# Side-chain recognition between a minibinder and GFA

The target was the glutathione-dependent formaldehyde-activating protein (GFA) from Alphaproteobacteria.

Target sequence: MPEAAPTPITGSCHCGAVTLTVPHAPEWVNSCNCSLCRRTGALMAYYPDGAVKVTGETRAYVWGDRTIGIHHCPVCGCLTHWRTLGEDFGKMGMNARLLDGFDPDAVEVRKVDGASW

Starting minibinder sequence: SLRARLLRILRILLRSARRQARESGHPDHYRRMERLVERFIRDLEAGANPRDYEAYTYQMLLVMNGPHN

Computed backbone of the complex, before any changes:
């Protein structure tokens, strides 16, 4: 009896210029209300650095103490992923809304009150 | 383990928050973050369930970058 193996999941920005592949569907996503996240609407999934394949050109938004770059497709504007700059925390984030077949009502959503920080 | 990974991240964040409280133009922001990170470290070292801290810890990486005032 074959058991189902984990299958990579692919997604893209709206225009298709940027594609992302994750090694498995996210087990949960982060919904944060901080000033950045409330404006982007992203539902963030986290994976080890190097586990998410990103193809296509993205542009990074870097601000503050410049420890994070948040990337978007420069053609259609979709937020794609973020990476740490400098210090390696072993983690990166990607916008799970871009994954093919993603259903926000079918995944565990962990809410973070970042606005109060 | 998840606890160990979160503690490693939180200890790096603590050093960064302390430095930025001294050096940035937003000392009150970074002092608040310092206190929050210290509380998370205490809770995790005291045996709190790391699953309850994971999303918050990863979001702190983003929030420590600044402009959500």
């Amino acid at each position: 009896m074959p058991e189902a193996a984990p299958t990579p999941i692919t997604g893209s920005c709206h225009c298709g210029a940027v594609t992302l592949t994750v090694p498995h569907a996210p087990e949960w996503v982060n919904s944060c209300n901080c000033s950045l996240c409330r404006r982007t609407g992203a539902l963030m999934a986290y994976y080890p650095d190097g586990a998410v394949k990103v193809t296509g050109e993205t542009r990074a938004y870097v601000w503050g103490d410049r420890t994070i770059g948040i990337h978007h497709c420069p053609v259609c504007g979709c937020l794609t992923h973020w990476r740490t700059l400098g210090e390696d925390f072993g983690k990166m984030g990607m916008n799970a809304r871009l994954l093919d077949g993603f259903d926000p009502d079918a995944v565990e959503v962990r809410k973070v009150d970042g606005a109060s920080w | 383990s998840l606890r160990a990974r979160l503690l490693r991240i939180l200890r790096i964040l603590l050093r960064s928050a302390r430095r930025q409280a001294r050096e940035s133009g937003h000392p009150d922001h970074y002092r608040r973050m310092e206190r929050l990170v210290e509380r998370f470290i205490r809770d995790l070292e005291a045996g709190a369930n790391p699953r309850d801290y994971e999303a918050y810890t990863y979001q702190m990486l983003l929030v420590m970058n600044g402009p959500h005032n």

All structures and changes in binding described here were computed predictions, not measurements.

Trial 1. The mutation L62->R put a charged side chain in the binder's third helix, where leucine had rested against target W63 and I70. It was predicted to be neutral, and the starting design remained the running best. Arginine lay against target C34 instead. Hydrogen bonds appeared from binder Y58, Q59 and N69 to target K91, Y46 and the W117 backbone, respectively, while binder I9 and N65 lost their packing against target F89 and I68. These gains and losses may have cancelled.

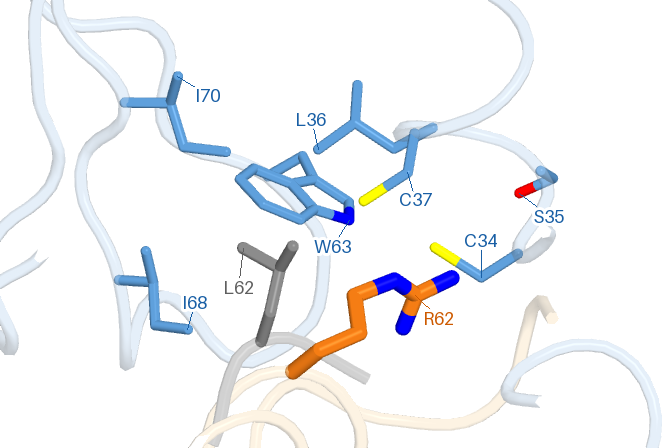
L62->R, with the old side chain in gray, the new one in orange, and target residues including C34, W63 and I70 in blue. Throughout, dashed lines are the polar contacts of just the one model drawn; the text counts only contacts that most of the models share.

Trial 2. N65->Q lengthened an amide side chain near the end of the third helix. The asparagine had touched target W63, T67 and I68, hydrogen bonding to the T67 side chain and the backbones of D65, T67 and I68. The mutation was predicted to be beneficial and entered the running best. Glutamine kept the bonds to the target backbone, though not the T67 side-chain bond or the I68 packing, and binder V63 gained contact with target C34. The extra methylene may have let the helix settle more comfortably while the amide still held the target's main chain.

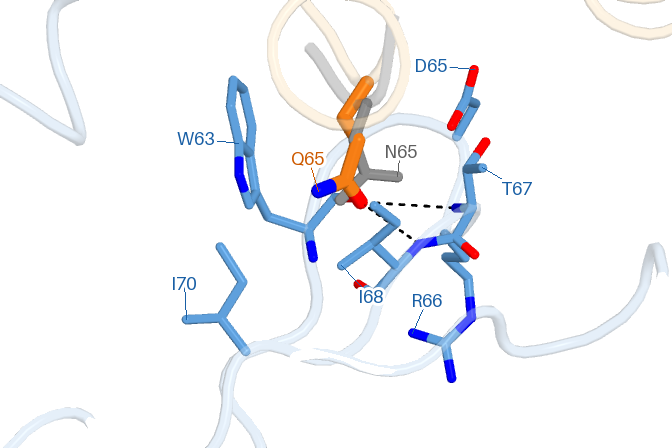
N65->Q beside target W63, D65, T67 and I68.

Trial 3. R51->L removed a third-helix charge that had formed a salt bridge with target E108 while lying close to the like charge of target R110. The change was predicted to be strongly deleterious, so arginine stayed. Leucine only grazed R110, binder R32 parted from target W117, and binder Q65 lost its bond to the target I68 backbone. The attraction to E108 probably outweighed any repulsion from R110.

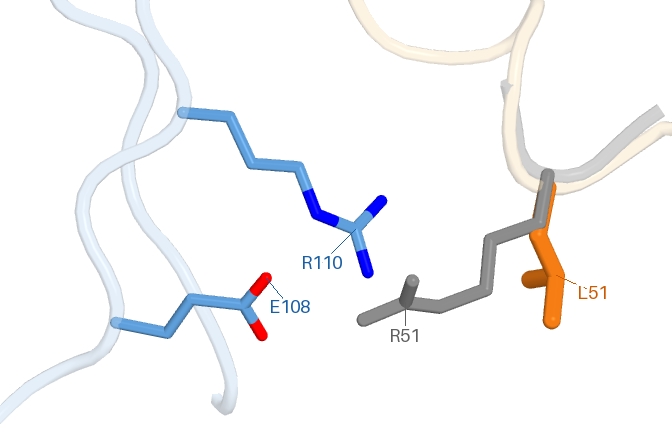
R51->L with target E108 and R110.

Trial 4. Q65->I placed a branched hydrocarbon where the binder's glutamine had contacted target W63 and T67 and bonded to the backbones of D65, T67 and I68. This was predicted to be strongly deleterious and was not kept. Isoleucine touched I68 and retained the main-chain bond to D65, but the bonds to T67 and I68 disappeared, as did contact between binder L62 and target I68. Nonpolar packing apparently could not replace an amide's pairing with the target backbone.

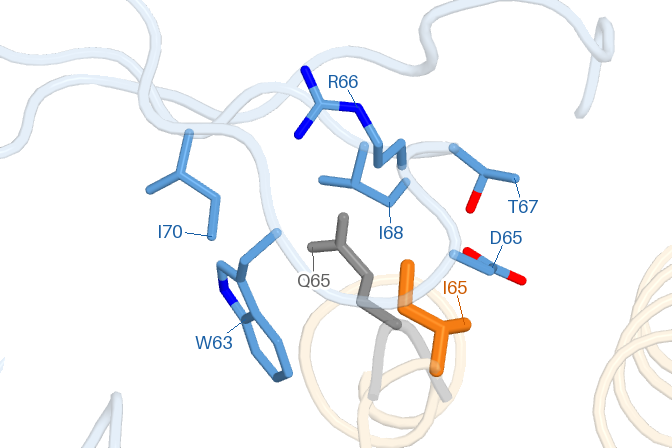
Q65->I among target W63, D65, T67 and I68.

Trial 5. In the binder's second helix, Y30->N shortened a residue that had only brushed target D65. The mutation was predicted to be deleterious, and tyrosine was retained. Asparagine made no lasting contact with the target. So marginal a lost contact did not readily explain the result, although asparagine's low helix propensity may have contributed.

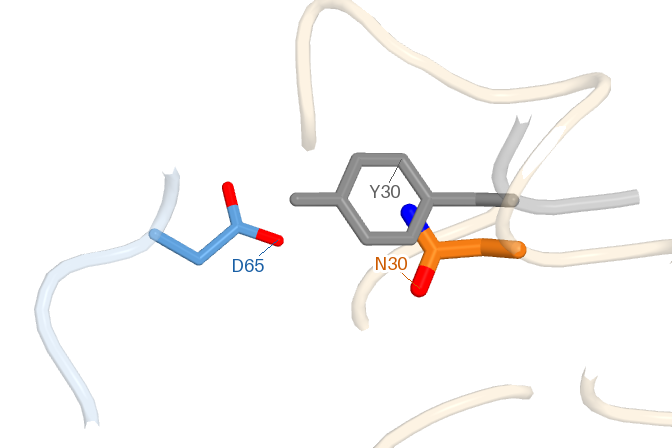
Y30->N and target D65.

Trial 6. L62->K introduced an amine at a binder position where leucine, in the running best, lay against target I68 and I70. It was predicted to be strongly deleterious, and the running best stood. Lysine contacted target C37 and I68, and binder Q65 gained a hydrogen bond to target T67, but binder R32 left target W117. Burying lysine's compact charge among nonpolar groups was a plausible cost. Charge alone was not a sufficient explanation, since arginine, in the starting design and with different contacts, had been tolerated.

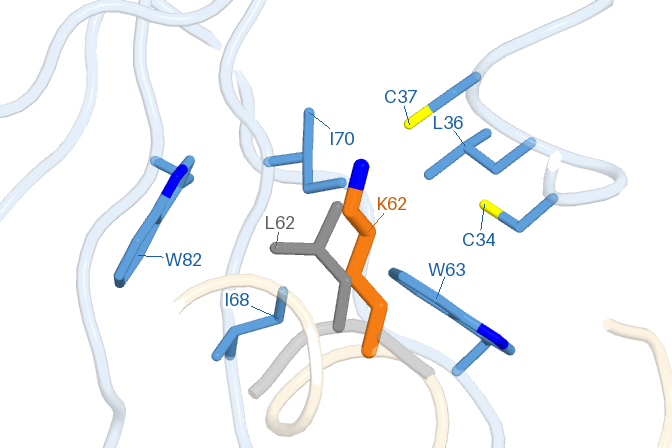
L62->K near target C37, I68 and I70.

Trial 7. Y56->A reduced a third-helix tyrosine, which had leaned on target V112 and W117, to a methyl side chain. The mutation was predicted to be beneficial and was carried forward with Q65. Alanine still touched W117, and binder L62 gained contact with target L36. Removing the ring may have relieved crowding and let the helix seat better, which would explain why a smaller side chain served despite touching less of the target.

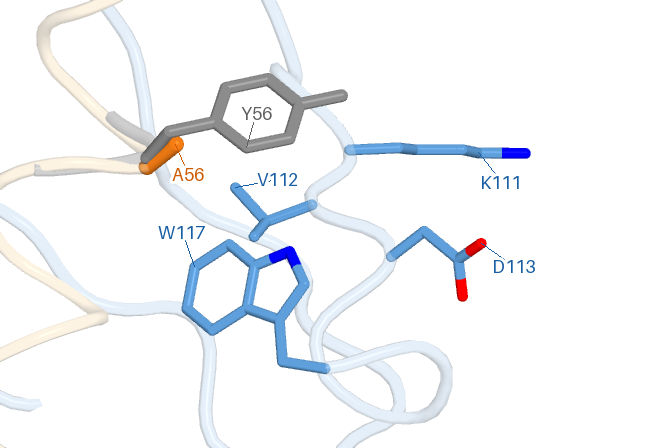
Y56->A alongside target V112 and W117.

Trial 8. Y58->I exchanged an aromatic ring in the third helix for a branched aliphatic group. The tyrosine had lain against target W28, Y46 and K91. The exchange was predicted to be strongly deleterious and was discarded. Isoleucine contacted target Y46 and W82 but reached neither W28 nor K91, and binder L62 lost target L36. This site seemed to need the length and flat face of the ring, which can pack against both aromatic neighbors and the hydrocarbon stem of a lysine.

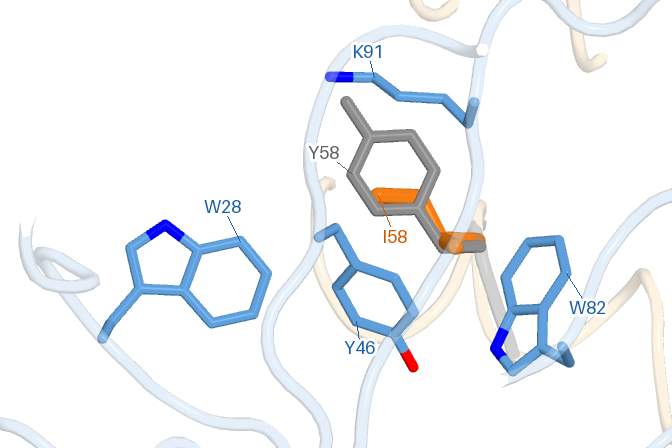
Y58->I with target W28, Y46, W82 and K91.

Trial 9. L61->H set an imidazole in the third helix where leucine had nestled against target W82 and F89. Histidine was predicted to be strongly deleterious, leaving the running best unchanged. The binder shifted on the target, and the new side chain met target W117 instead. Binder Q65 lost its bonds to the backbones of target D65 and T67, and binder R5 moved away from target K91. The aromatic patch probably accommodated a polar ring poorly, with consequences that spread along the helix.

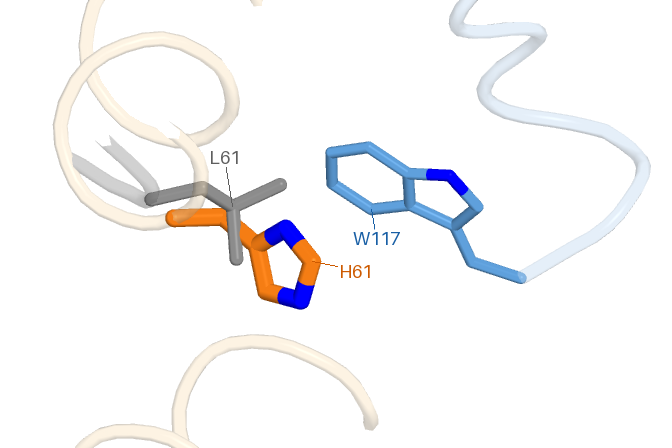
L61->H and target W117, with the two binders superimposed.

Trial 10. E54->W replaced a third-helix glutamate that had touched target W28 and formed a salt bridge with target R110. The replacement was predicted to be strongly deleterious and was not adopted. Tryptophan spread across target W28, Y46 and K91, but the bridge was gone. Elsewhere, new polar contacts included a salt bridge from binder R8 to target E87, while binder I12 and L13 lost their packing against target E87 and F89. The added contacts apparently did not repay the loss of the R110 pairing and the disturbance of the first helix.

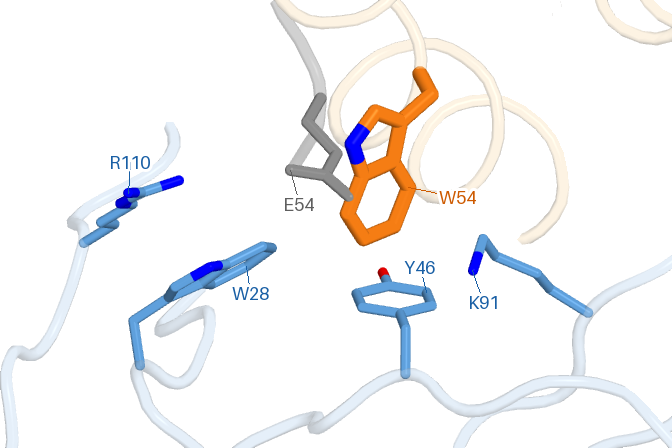
E54->W among target W28, Y46, K91 and R110.

Trial 11. Q65->F brought an aromatic ring to the binder position where glutamine had touched target W63, D65 and T67 and bonded to the backbones of D65, T67 and I68. It was predicted to be strongly deleterious, and glutamine remained. Phenylalanine lay against D65 and T67, but of those hydrogen bonds only the main-chain link to D65 survived. Binder L62 gained target W82, while binder H68 lost target S35. As with isoleucine, the likely defect was a side chain unable to hydrogen bond.

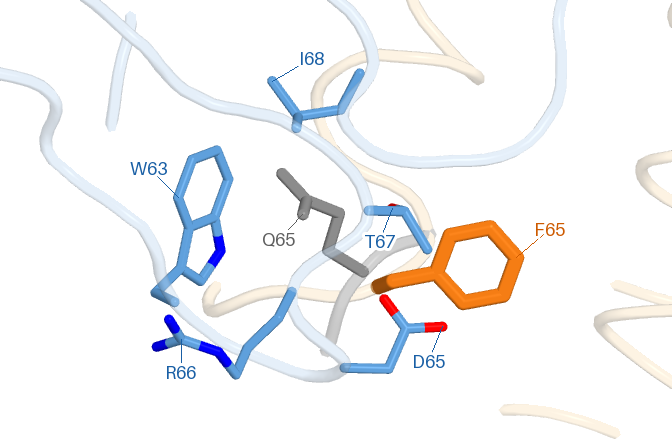
Q65->F beside target W63, D65, T67 and I68.

Trial 12. A56->S added a hydroxyl to the binder alanine that sat against target W117. This mutation was predicted to be strongly deleterious and was set aside. The variant could not be placed on the target with confidence, so no contacts were available to explain the result. A hydroxyl may have been costly to strip of water beside the tryptophan, and serine also favors helices less than alanine does.

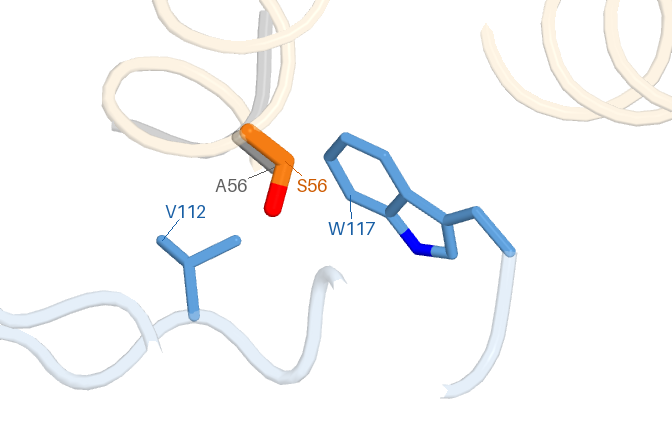
A56->S with target V112 and W117, the two binders superimposed.

Trial 13. A56->T gave the same binder position, where alanine met target W117, both a hydroxyl and a methyl branch. Threonine was predicted to be strongly deleterious, so alanine was kept. The binder adopted a different pose, in which the threonine touched target T67 and I68. Together with serine, this suggested that the original site disfavored a polar group, although branching could not yet be excluded as a cause.

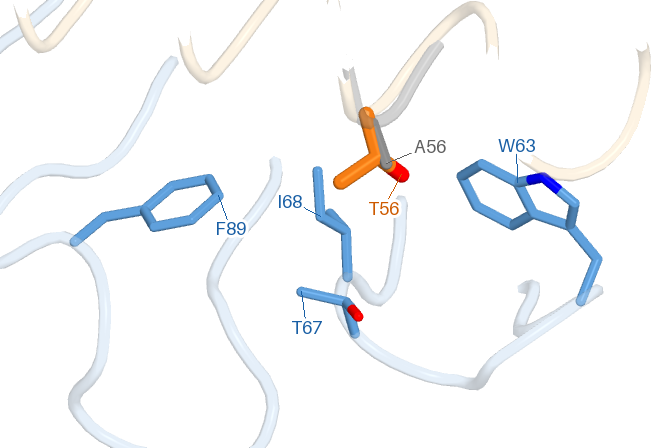
A56->T with target W63, T67, I68 and F89, the two binders overlaid.

Trial 14. A56->V replaced the binder's alanine, still against target W117, with a nonpolar side chain shaped much like threonine. The mutation was predicted to be neutral, and the running best kept alanine. Valine touched both W117 and target V112. Branching was therefore tolerated, which pointed to the hydroxyl as the likely liability of serine and threonine.

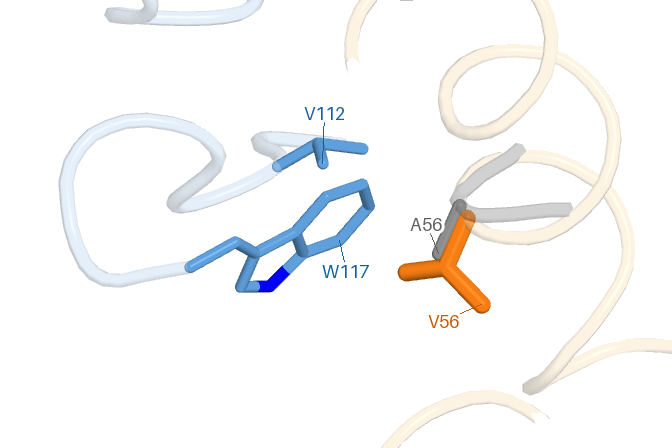
A56->V next to target V112 and W117.

Trial 15. L61->I moved the branch point of the binder side chain that contacted target W82 and F89. The change was predicted to be beneficial and joined Q65 and A56 in the running best. Isoleucine had the same aromatic partners, so the contacts alone did not account for the gain. It may have fitted their surfaces more closely while preserving the nonpolar character that histidine lacked.

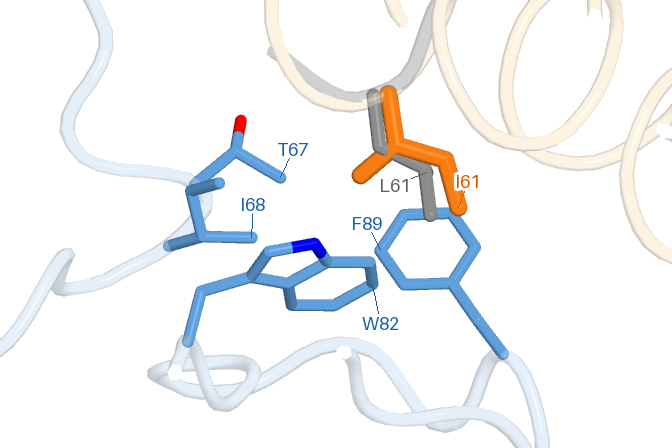
L61->I near target T67, I68, W82 and F89.

Trial 16. Y58->V put a short aliphatic side chain in place of the binder tyrosine that lay against target W28, Y46 and K91 and now also hydrogen bonded to K91. Valine was predicted to be strongly deleterious and was not retained. It reached only Y46. Binder R32 lost target W117, and binder Q65 traded packing against target D65 for I68. The result agreed with that for isoleucine, suggesting that hydrophobicity could not substitute for tyrosine's reach, ring and hydroxyl.

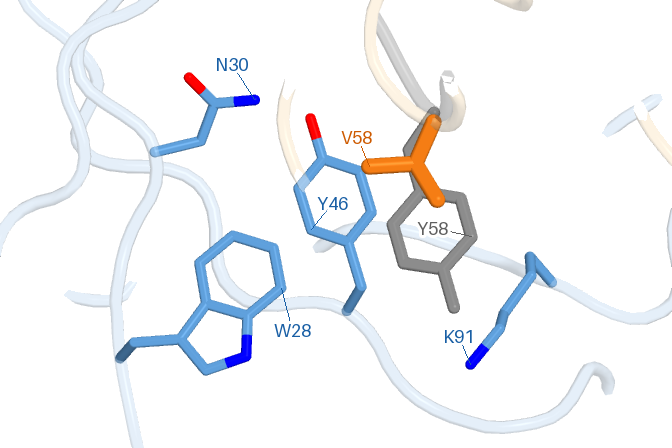
Y58->V with target W28, N30, Y46 and K91.

The best design overall carried N65->Q, Y56->A and L61->I. Together these mutations were predicted to be strongly beneficial relative to the starting design, and the interface was modelled with confidence.

Final minibinder sequence: SLRARLLRILRILLRSARRQARESGHPDHYRRMERLVERFIRDLEAGANPRDYEAATYQMILVMQGPHN

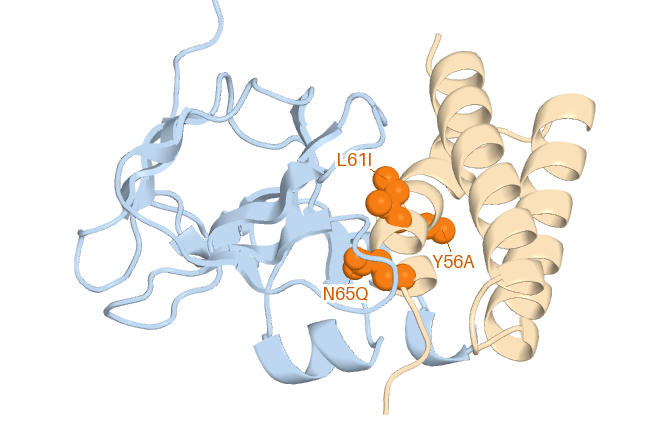
The whole final complex, with the target in pale blue, the binder in pale orange, and the side chains from Y56->A, L61->I and N65->Q as orange spheres.

The predictions favored an interface carried mainly by the binder's third helix. Its center called for tyrosine at 58 against target W28, Y46 and K91, an aliphatic residue at 61 against target W82 and F89, preferably isoleucine, and a small nonpolar residue, alanine or valine, at 56 beside target W117. Leucine at 62 suited target L36, I68 and I70, although arginine was tolerated in the starting design. Polar contacts flanked this center: binder R51 and E54 paired with target E108 and R110, and an amide at 65, preferably glutamine, bonded to the backbone of target T67 and I68. The other helices lent support, with binder I9, I12 and L13 on target F89, binder R32, M33 and L36 on target W117, and binder Y30 bonded to target D65.

The predictions disfavored trading either salt bridge or the amide at binder position 65 for hydrophobic bulk. They also weighed against aliphatic replacements at 58, a hydroxyl or bulky ring at 56, histidine at 61, lysine at 62 and asparagine at 30.